The target is ribosomal silencing factor RsfS from the Bacteroidota/Chlorobiota group, a protein that binds the large ribosomal subunit and hinders subunit joining. The sequence used may be only one domain of it. The surface covered by the binder is mixed: a hydrophobic, aromatic-rich patch formed by helices and strands, bordered by loops and charged residues.

Target sequence: MLASFCAKITEEKLAHEVLILNLTEIEVSPSDYFVICSCDSDVQIAAVVDEIMFECRESDIKKPRVEGLKGGTWVILDFFDVVVHVMHKKARDFYKLEKLWGDAVFSKLSKSGRTITIKNDELKSLLM

The binder is a 68-residue minibinder that meets this surface with two helices.

Starting sequence: LIEEILRQIAERDVERPEKAEEHKQAKRRGESQEAVDAVRNQVMEPMYEIADLVGELVAAIDEAEANQ

Backbone model:
């Protein structure tokens, strides 16, 4: 699954607050999934983006449209069905995508790399 | 400068849901896949612009703080 593939790469590059948003039940959404992660520096963002692009090449996955490289603070990799947001923590805190798409089904990765749906009090806390 | 960047972000935030509704209606009408995909890309354009503007905002805030 492309979304979890990308999410695992962001974690391997030490991004944090990694979320998978399932948007398939949201009729107005432009994509089936978003992947959102936080990085501590522009250098880390570049490293995450480069690794995603490298792994896509190695796995024969069609390259995404990449936007936001000029600023280097919030890079969007648009695979059409999956959109990956690699964000500096300052950008993540300012523009809260998880609230904007709060009706999504939210998931995170376990330590073993399985996707775990975020429910109940944890979800409520995430969206506050 | 910062106020102008914030204003531009707000403008794109208005555009996005309007385009998203157009994308929804194109799908419901059964328009060609090419037409639906074109409107989908129009939904993404404001998001791309916001990403750049937020980057400019962070840089402007950092610069203002460095000059205190």
């Amino acid at each position: 699954m492309l979304a979890s593939f990308c999410a695992k790469i962001t974690e391997e590059k030490l991004a944090h607050e990694v979320l998978i948003l399932n948007l398939t039940e949201i009729e107005v959404s432009p994509s089936d999934y978003f992947v959102i992660c936080s990085c501590d520096s522009d250098v880390q963002i570049a490293a995450v983006v480069d690794e995603i692009m490298f792994e896509c090449r190695e796995s024969d996955i069609k390259k995404p449209r990449v936007e936001g490289l000029k600023g280097g603070t919030w890079v969007i990799l648009d695979f059409f069905d999956v959109v990956v947001h690699v964000m500096h923590k300052k950008a993540r805190d300012f523009y809260k995508l998880e609230k904007l798409w709060g009706d999504a089904v939210f998931s995170k990765l376990s330590k073993s790399g399985r996707t775990i749906t975020i429910k109940n009090d944890e979800l409520k806390s995430l969206l506050m | 400068l910062i106020e102008e960047i914030l204003r531009q972000i707000a403008e794109r935030d208005v555009e996005r849901p309007e385009k998203a509704e157009e994308h929804k209606q194109a799908k419901r009408r059964g328009e060609s896949q090419e037409a639906v995909d074109a409107v989908r890309n129009q939904v993404m354009e404001p998001m791309y612009e916001i990403a750049d503007l937020v980057g400019e905002l962070v840089a402007a805030i950092d610069e203002a703080e460095a000059n205190q």

On the target, the helical residues K90, A91, F94, Y95, L97 and L100 lay beside the strand residues F34, R65, E67, W74, I76, D78, V83 and H85. Loops contributed E27 to S31, G68, T73, F80 and W101. In the starting model, binder helix 1 placed L6 on F94, D13 on Y95, A20 on V28, and K27 and R28 at E27. Helix 2 placed R40 at P30, S31, D78 and F80, Y48 over R65, E67, I76 and D78, and I50, A51, V54 and L57 along the patch around W74 and F94.

Structures and outcomes alike were computed, not measured: each call on binding rests on how well a structure prediction model rated the modelled interface. Whether any of these designs really binds is unknown. Each candidate below was compared with the parent, the best design up to that point.

## Candidate 1: A20L, E21L, Y48G, G55N

The sequence containing A20L, E21L, Y48G and G55N was predicted to bind the target more loosely than the parent, which was retained. L20 reached S29, P30 and W101 as well as V28, and N55 gained a hydrogen bond to T73. G48, however, kept only marginal contact with E67 and I76, where Y48 had packed broadly and hydrogen-bonded to D78. Losing that aromatic side chain probably hurt, though the four mutations were not separated.

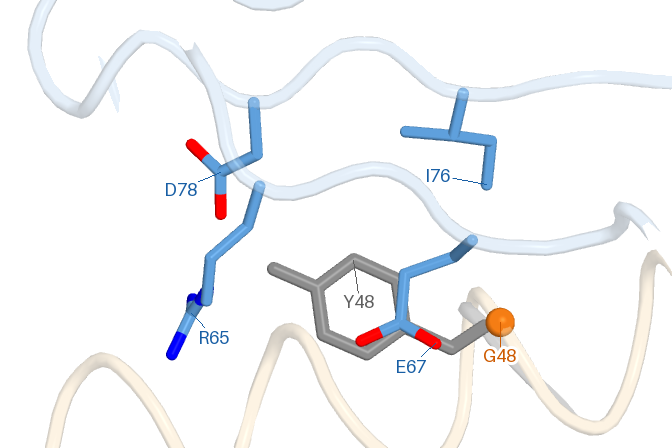
Close-up of Y48G with target residues R65, E67, I76 and D78; the old side chain is gray, the new one orange and the target's residues blue. These views use one predicted model apiece and draw its polar contacts as dashes; a bond that most other predictions lack is treated as absent in the text.

## Candidate 2: E18R, V58I

On this prediction, E18R together with V58I would make binding stronger, and both mutations were carried into the new parent. Position 18, on helix 1, had no steady target contact before or after. On helix 2, V58 had packed on T73 and K90, whereas I58 packed on K90 and A91. The larger hydrophobic side chain may have suited this edge of the patch, but the pair was not separated.

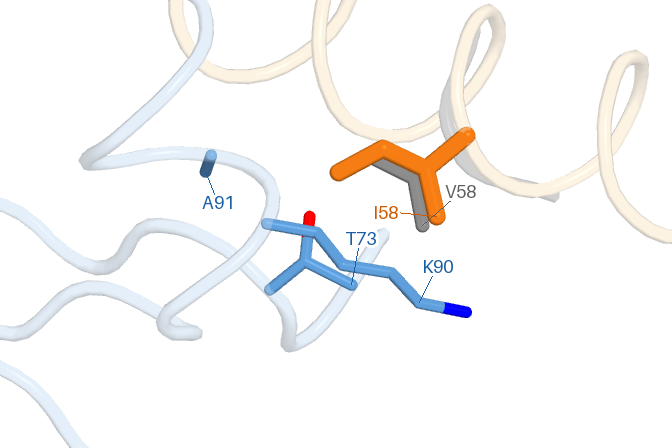
Close-up of V58I with target residues T73, K90 and A91.

## Candidate 3: R40F, L57E

The variant with R40F and L57E was predicted to bind the target far less tightly than the parent, which stayed in place. R40 had paired with D78 and hydrogen-bonded around the P30 and F80 loops; L57 had packed on F94. The mutant's position on the target was not modelled reliably, so its new contacts cannot be read. One mutation removed a positive charge facing D78 and the other put a negative charge near an aromatic ring, and either could have contributed.

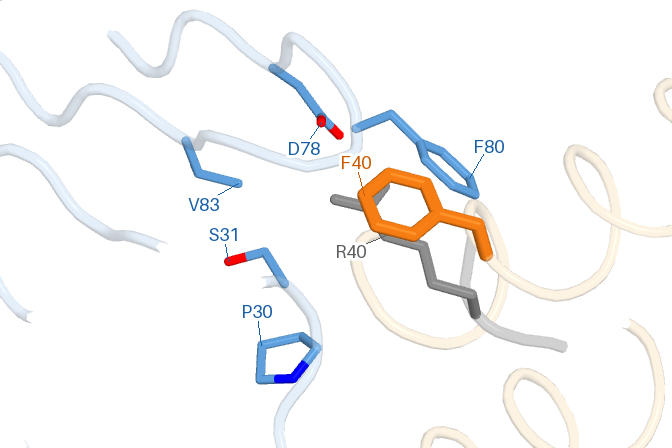
Close-up of R40F with target residues P30, S31, D78, F80 and V83.

## Candidate 4: L6R, A20Q, K24R, R40E

As for L6R, A20Q, K24R and R40E on this parent, the candidate was predicted to bind the target far more loosely, and none was kept. R6 had little of L6's contact with F94. Q20 touched V28 and W101, and R24 covered E27 and V28. E40 still packed on F80 but lost the salt bridge to D78 and the hydrogen bonds. Placing a negative charge near D78 was probably unfavorable, although the individual contributions remain unknown.

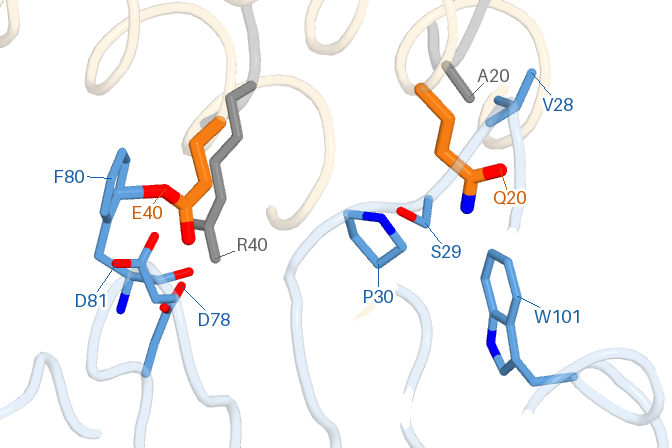
Close-up of R40E and A20Q with target residues V28, S29, P30, D78, F80, D81 and W101.

## Candidate 5: R16L, D52A, V54H, G55L

Set against the parent, R16L, D52A, V54H and G55L together were predicted to be worse, so the parent stood. L16 lost R16's packing on L100, and A52 lost a slight contact with G68. H54 exchanged contact with F94 for contact with Y95, while L55 gained packing on G71 and T73. The more polar histidine may have suited the hydrophobic patch less well than valine, but the added contacts elsewhere leave the cause open.

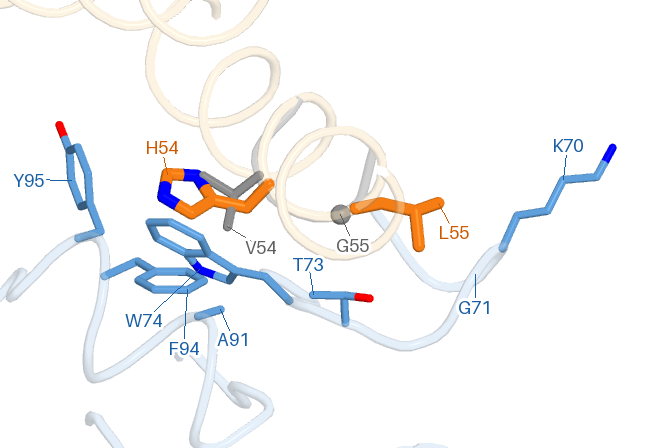
Close-up of V54H and G55L with target residues K70, G71, T73, W74, A91, F94 and Y95.

## Candidate 6: K24R, I50F, D52N, V54M

The predicted consequence of K24R, I50F, D52N and V54M was greatly weakened binding, and the parent was unchanged. Most local contacts survived or grew: F50 still packed on W74 and Y95, M54 added Y95, and N52 hydrogen-bonded to E67 and the backbone of G68. K27's hydrogen bond to the backbone of E27 and R40's to S31 disappeared. These losses seem too small to explain the result, which the contacts leave largely open.

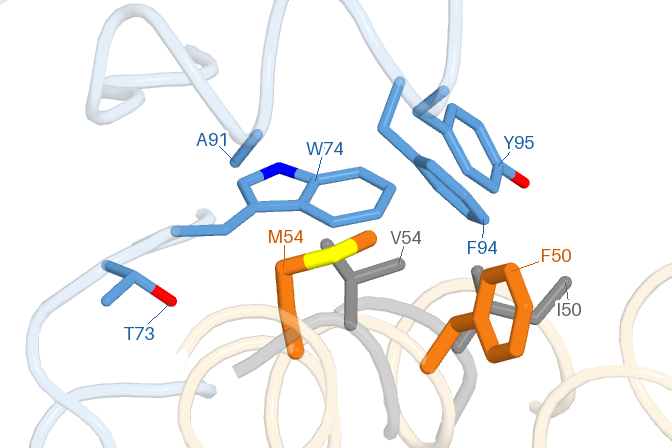
Close-up of V54M and I50F with target residues T73, W74, A91, F94 and Y95.

## Candidate 7: R29N

The sequence containing R29N was predicted to bind the target with about unchanged tightness, and the mutation was not carried forward. Position 29, on helix 1, had no steady target contact with either side chain. Exchanging a charged residue for a neutral polar one there therefore had little at the interface to disturb.

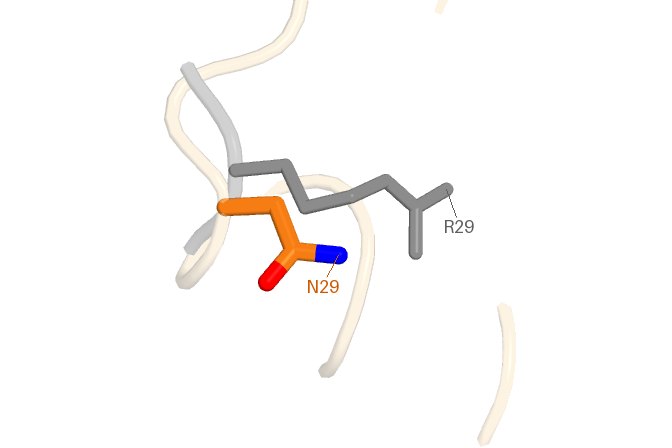
Close-up of R29N; no target residue is close enough to be drawn.

## Candidate 8: A20F, K27E

On this prediction, A20F and K27E together would make binding far weaker, and the parent was retained. F20 packed on V28, P30 and W101, more than A20 had reached. E27 lost the hydrogen bond that K27 had made to the backbone of the target's own E27. The reversed charge, now near a target glutamate, was a likely liability, but the effect of F20 was not isolated.

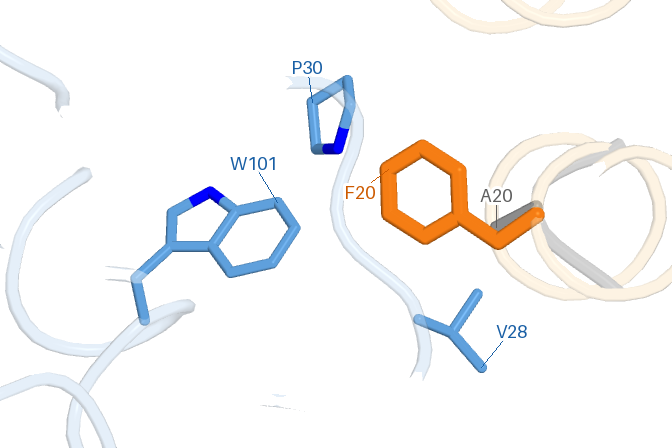
Close-up of A20F with target residues V28, P30 and W101.

## Candidate 9: E45L, L57W

The variant with E45L and L57W was predicted to bind the target less tightly than the parent, and neither mutation was kept. L45 retained only a slight contact with R65, in place of E45's salt bridge. W57 still packed on F94, as L57 had. The lost charge pairing is a plausible reason, though the larger ring at position 57 may also have mattered.

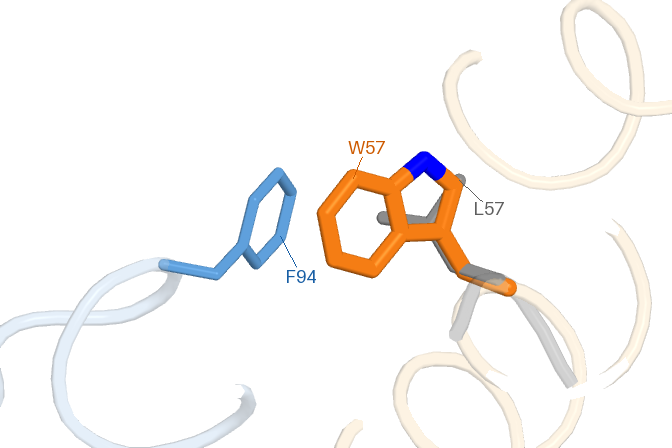
Close-up of L57W with target residue F94.

## Candidate 10: A51I

As for A51I on this parent, the candidate was predicted to bind the target more loosely, and A51 was kept. Both side chains packed on W74 and I76, near the middle of helix 2. The only listed loss was Y48's packing on D78. Since the mutation stood alone, the penalty belongs to it; the bulkier side chain may have been crowded at this site.

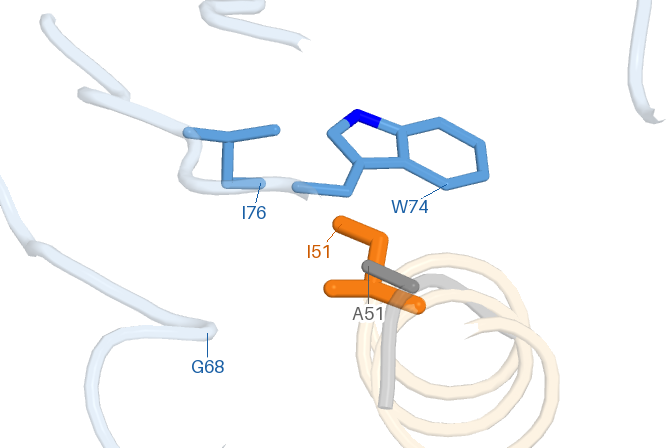
Close-up of A51I with target residues G68, W74 and I76.

## Candidate 11: A20E, D37R, M44N, D52E

Set against the parent, A20E, D37R, M44N and D52E together were predicted to be far worse, and the parent stood. E20 contacted W101 instead of V28, R37 stayed on F80, and E52 gained a hydrogen bond to the backbone of G68. N44 hydrogen-bonded to D78 but gave up M44's packing on P30 and V83. Trading that hydrophobic contact for a polar one may have cost binding, but no single mutation can be blamed.

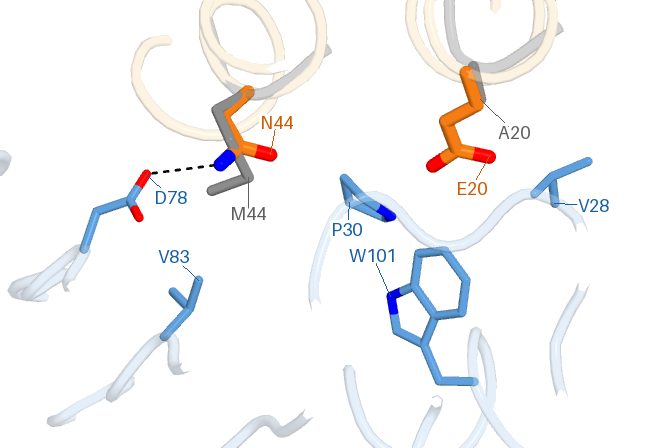
Close-up of M44N and A20E with target residues V28, P30, D78, V83 and W101.

## Candidate 12: V39A

The predicted consequence of V39A was strengthened binding, and A39 entered the new parent. Position 39, on helix 2, had no steady target contact before or after. The gain belongs to this mutation, but the contacts do not explain it.

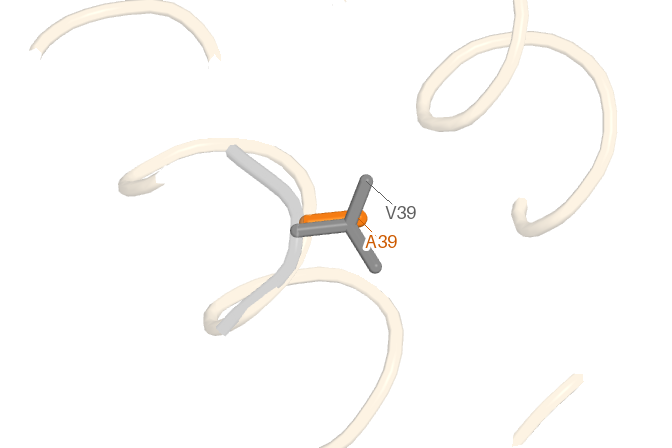
Close-up of V39A; no target residue is close enough to be drawn.

## Candidate 13: A20G

The sequence containing A20G was predicted to bind the target with about unchanged tightness, and A20 stayed in the parent. G20 kept only a slight contact with V28. Nearby, R16 gained a hydrogen bond to Y95, H23 gained one to the backbone of S29, and K24 packed on V28. These contacts may have offset the smaller side chain.

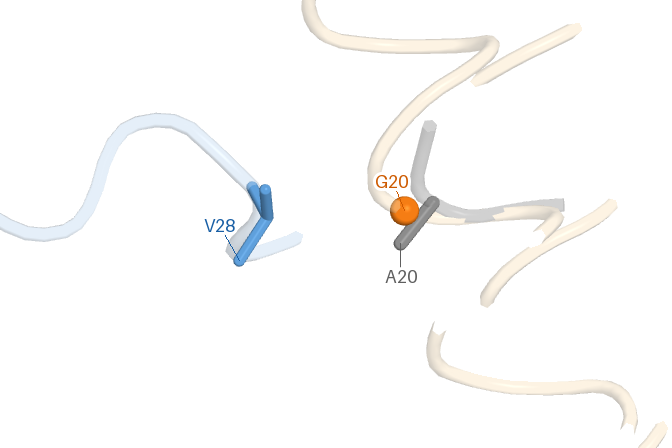
Close-up of A20G with target residue V28.

## Candidate 14: R16L, K24Q, Y48A, I50F

On this prediction, R16L, K24Q, Y48A and I50F together would make binding far weaker, and none was carried forward. L16 lost most of R16's contact with L100, while Q24 covered E27 and V28. A48 touched only E67, and F50 kept Y95 but lost W74. The small A48 could not replace the aromatic contacts or hydrogen bond of Y48, a probable part of the loss.

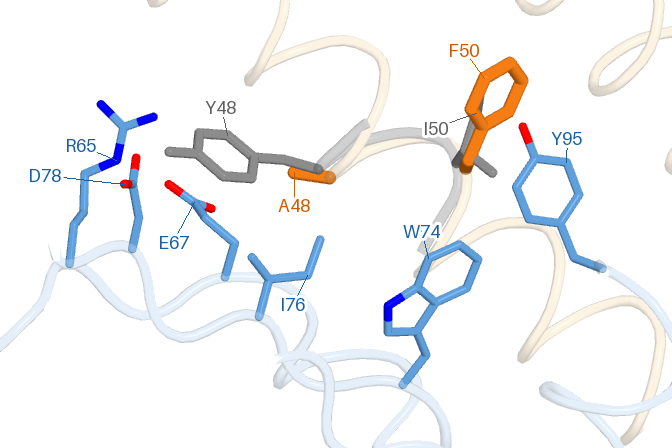
Close-up of Y48A and I50F with target residues R65, E67, W74, I76, D78 and Y95.

## Candidate 15: R29N

The variant with R29N, now in the parent carrying A39, was predicted to bind the target about as tightly as that parent, which was retained. Neither side chain at position 29 had a steady target contact. M47 gained packing on W74, with no clear predicted benefit.

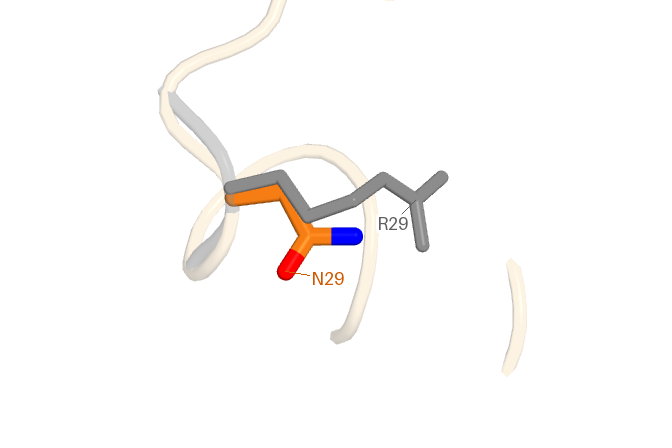
Close-up of R29N; no target residue is close enough to be drawn.

## Candidate 16: K24R, L57N

As for K24R and L57N on this parent, the candidate was predicted to bind the target far more loosely, and neither mutation was kept. R24 packed on E27 just as K24 had. N57 lost L57's contact with F94, although I58 and I61 gained packing on T73 and F94. Replacing a hydrophobic side chain with a polar one beside F94 is the likelier problem, but the pair was not separated.

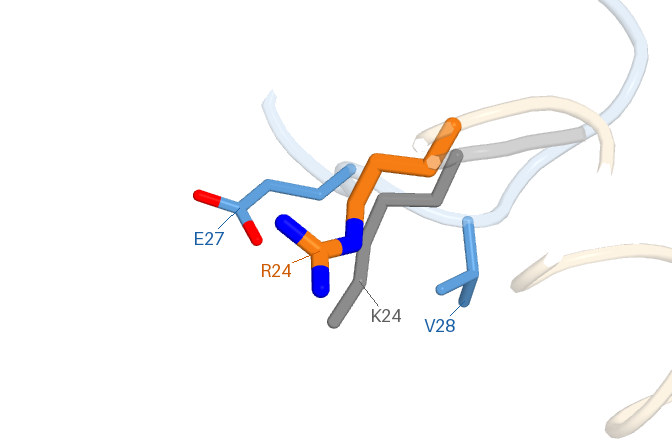
Close-up of K24R with target residues E27 and V28.

## Candidate 17: L1N, A20G, P46V, E49Q

Set against the parent, L1N, A20G, P46V and E49Q together were predicted to be better, and all four entered the new parent. Positions 1, 46 and 49 had no steady target contact before or after, and G20 again touched V28 only slightly. H23 hydrogen-bonded to the backbone of S29, while R40 lost its hydrogen bond to S31. A20G alone had been about neutral on the same parent, so the gain needed something from the other three; the contacts do not show what.

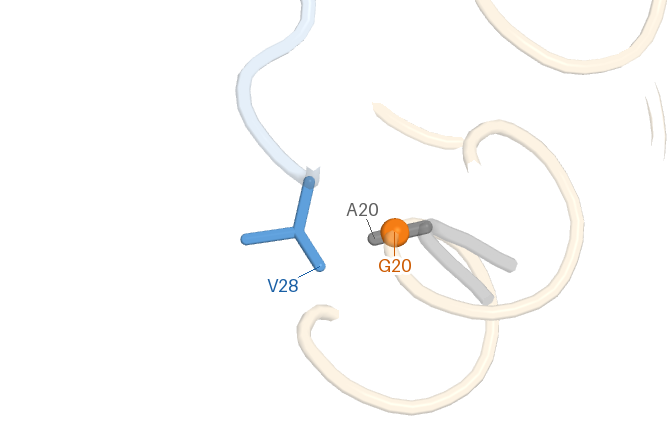
Close-up of A20G with target residue V28.

## Candidate 18: R40L

The predicted consequence of R40L was weakened binding, and R40 was retained. L40 still packed on P30 and F80, but the salt bridge to D78 and the hydrogen bonds to the backbone of P30 and F80 were gone. With no other mutation present, the loss points to the value of a positively charged, hydrogen-bonding side chain here.

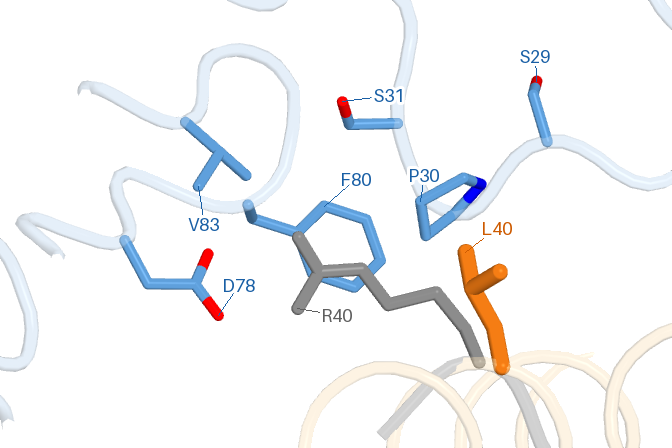
Close-up of R40L with target residues S29, P30, S31, D78, F80 and V83.

## Candidate 19: I50M

The sequence containing I50M was predicted to bind the target with about unchanged tightness, and I50 stayed. Both side chains packed on W74 and Y95, and R16 gained a hydrogen bond to Y95. One flexible hydrophobic residue appeared to serve much as well as the other.

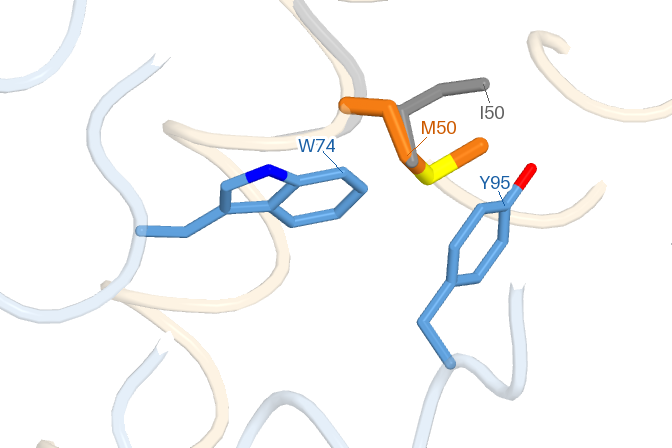
Close-up of I50M with target residues W74 and Y95.

## Final design

The best design was the parent established by candidate 17. It carried L1N, E18R, A20G, V39A, P46V, E49Q and V58I, and was predicted to bind far better than the start.

Final sequence: NIEEILRQIAERDVERPRKGEEHKQAKRRGESQEAVDAARNQVMEVMYQIADLVGELIAAIDEAEANQ

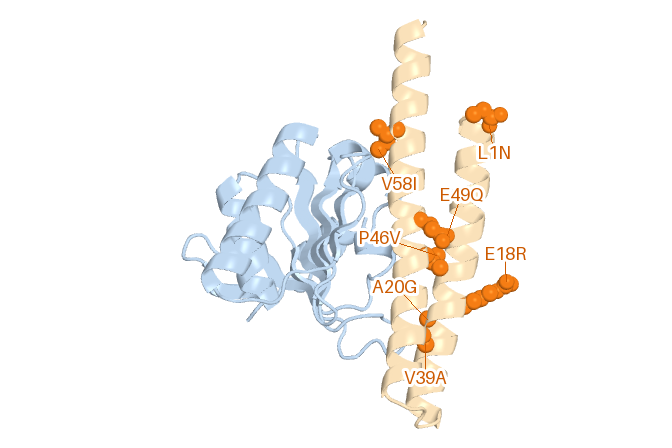
The whole final complex, with the target pale blue, the binder pale orange and the side chains that differ from the start shown as orange spheres.

## What this target wants from a binder

The predictions favored a hydrophobic stripe on binder helix 2, bordered by well-placed charges. R40 had the clearest role: leucine alone weakened predicted binding, and phenylalanine and glutamate appeared only in much weaker combinations. A positive side chain facing D78, able to hydrogen-bond to the P30 and F80 loops, was favored.

Along the stripe, position 51 favored small alanine over isoleucine. Position 50 accepted isoleucine or methionine, while phenylalanine occurred only in losing groups. L57 against F94 and V54 against W74, A91 and F94 were best left hydrophobic, although their replacements were never tested alone. Y48 supplied aromatic contact and a hydrogen bond to D78; glycine and alanine there both came in losing groups.

On helix 1, position 20 tolerated glycine, whereas leucine, glutamine, phenylalanine and glutamate all appeared in weaker combinations. Keeping K27 near the target's E27, and E45 near R65, also looked prudent, with the same doubt about combined mutations.

The predictions advise against reversing charges at the rim, putting polar groups in the hydrophobic stripe, or assuming that more contacts mean tighter binding. Positions away from the target deserve attention too: R29N was neutral twice, yet V39A helped for reasons the contacts do not reveal.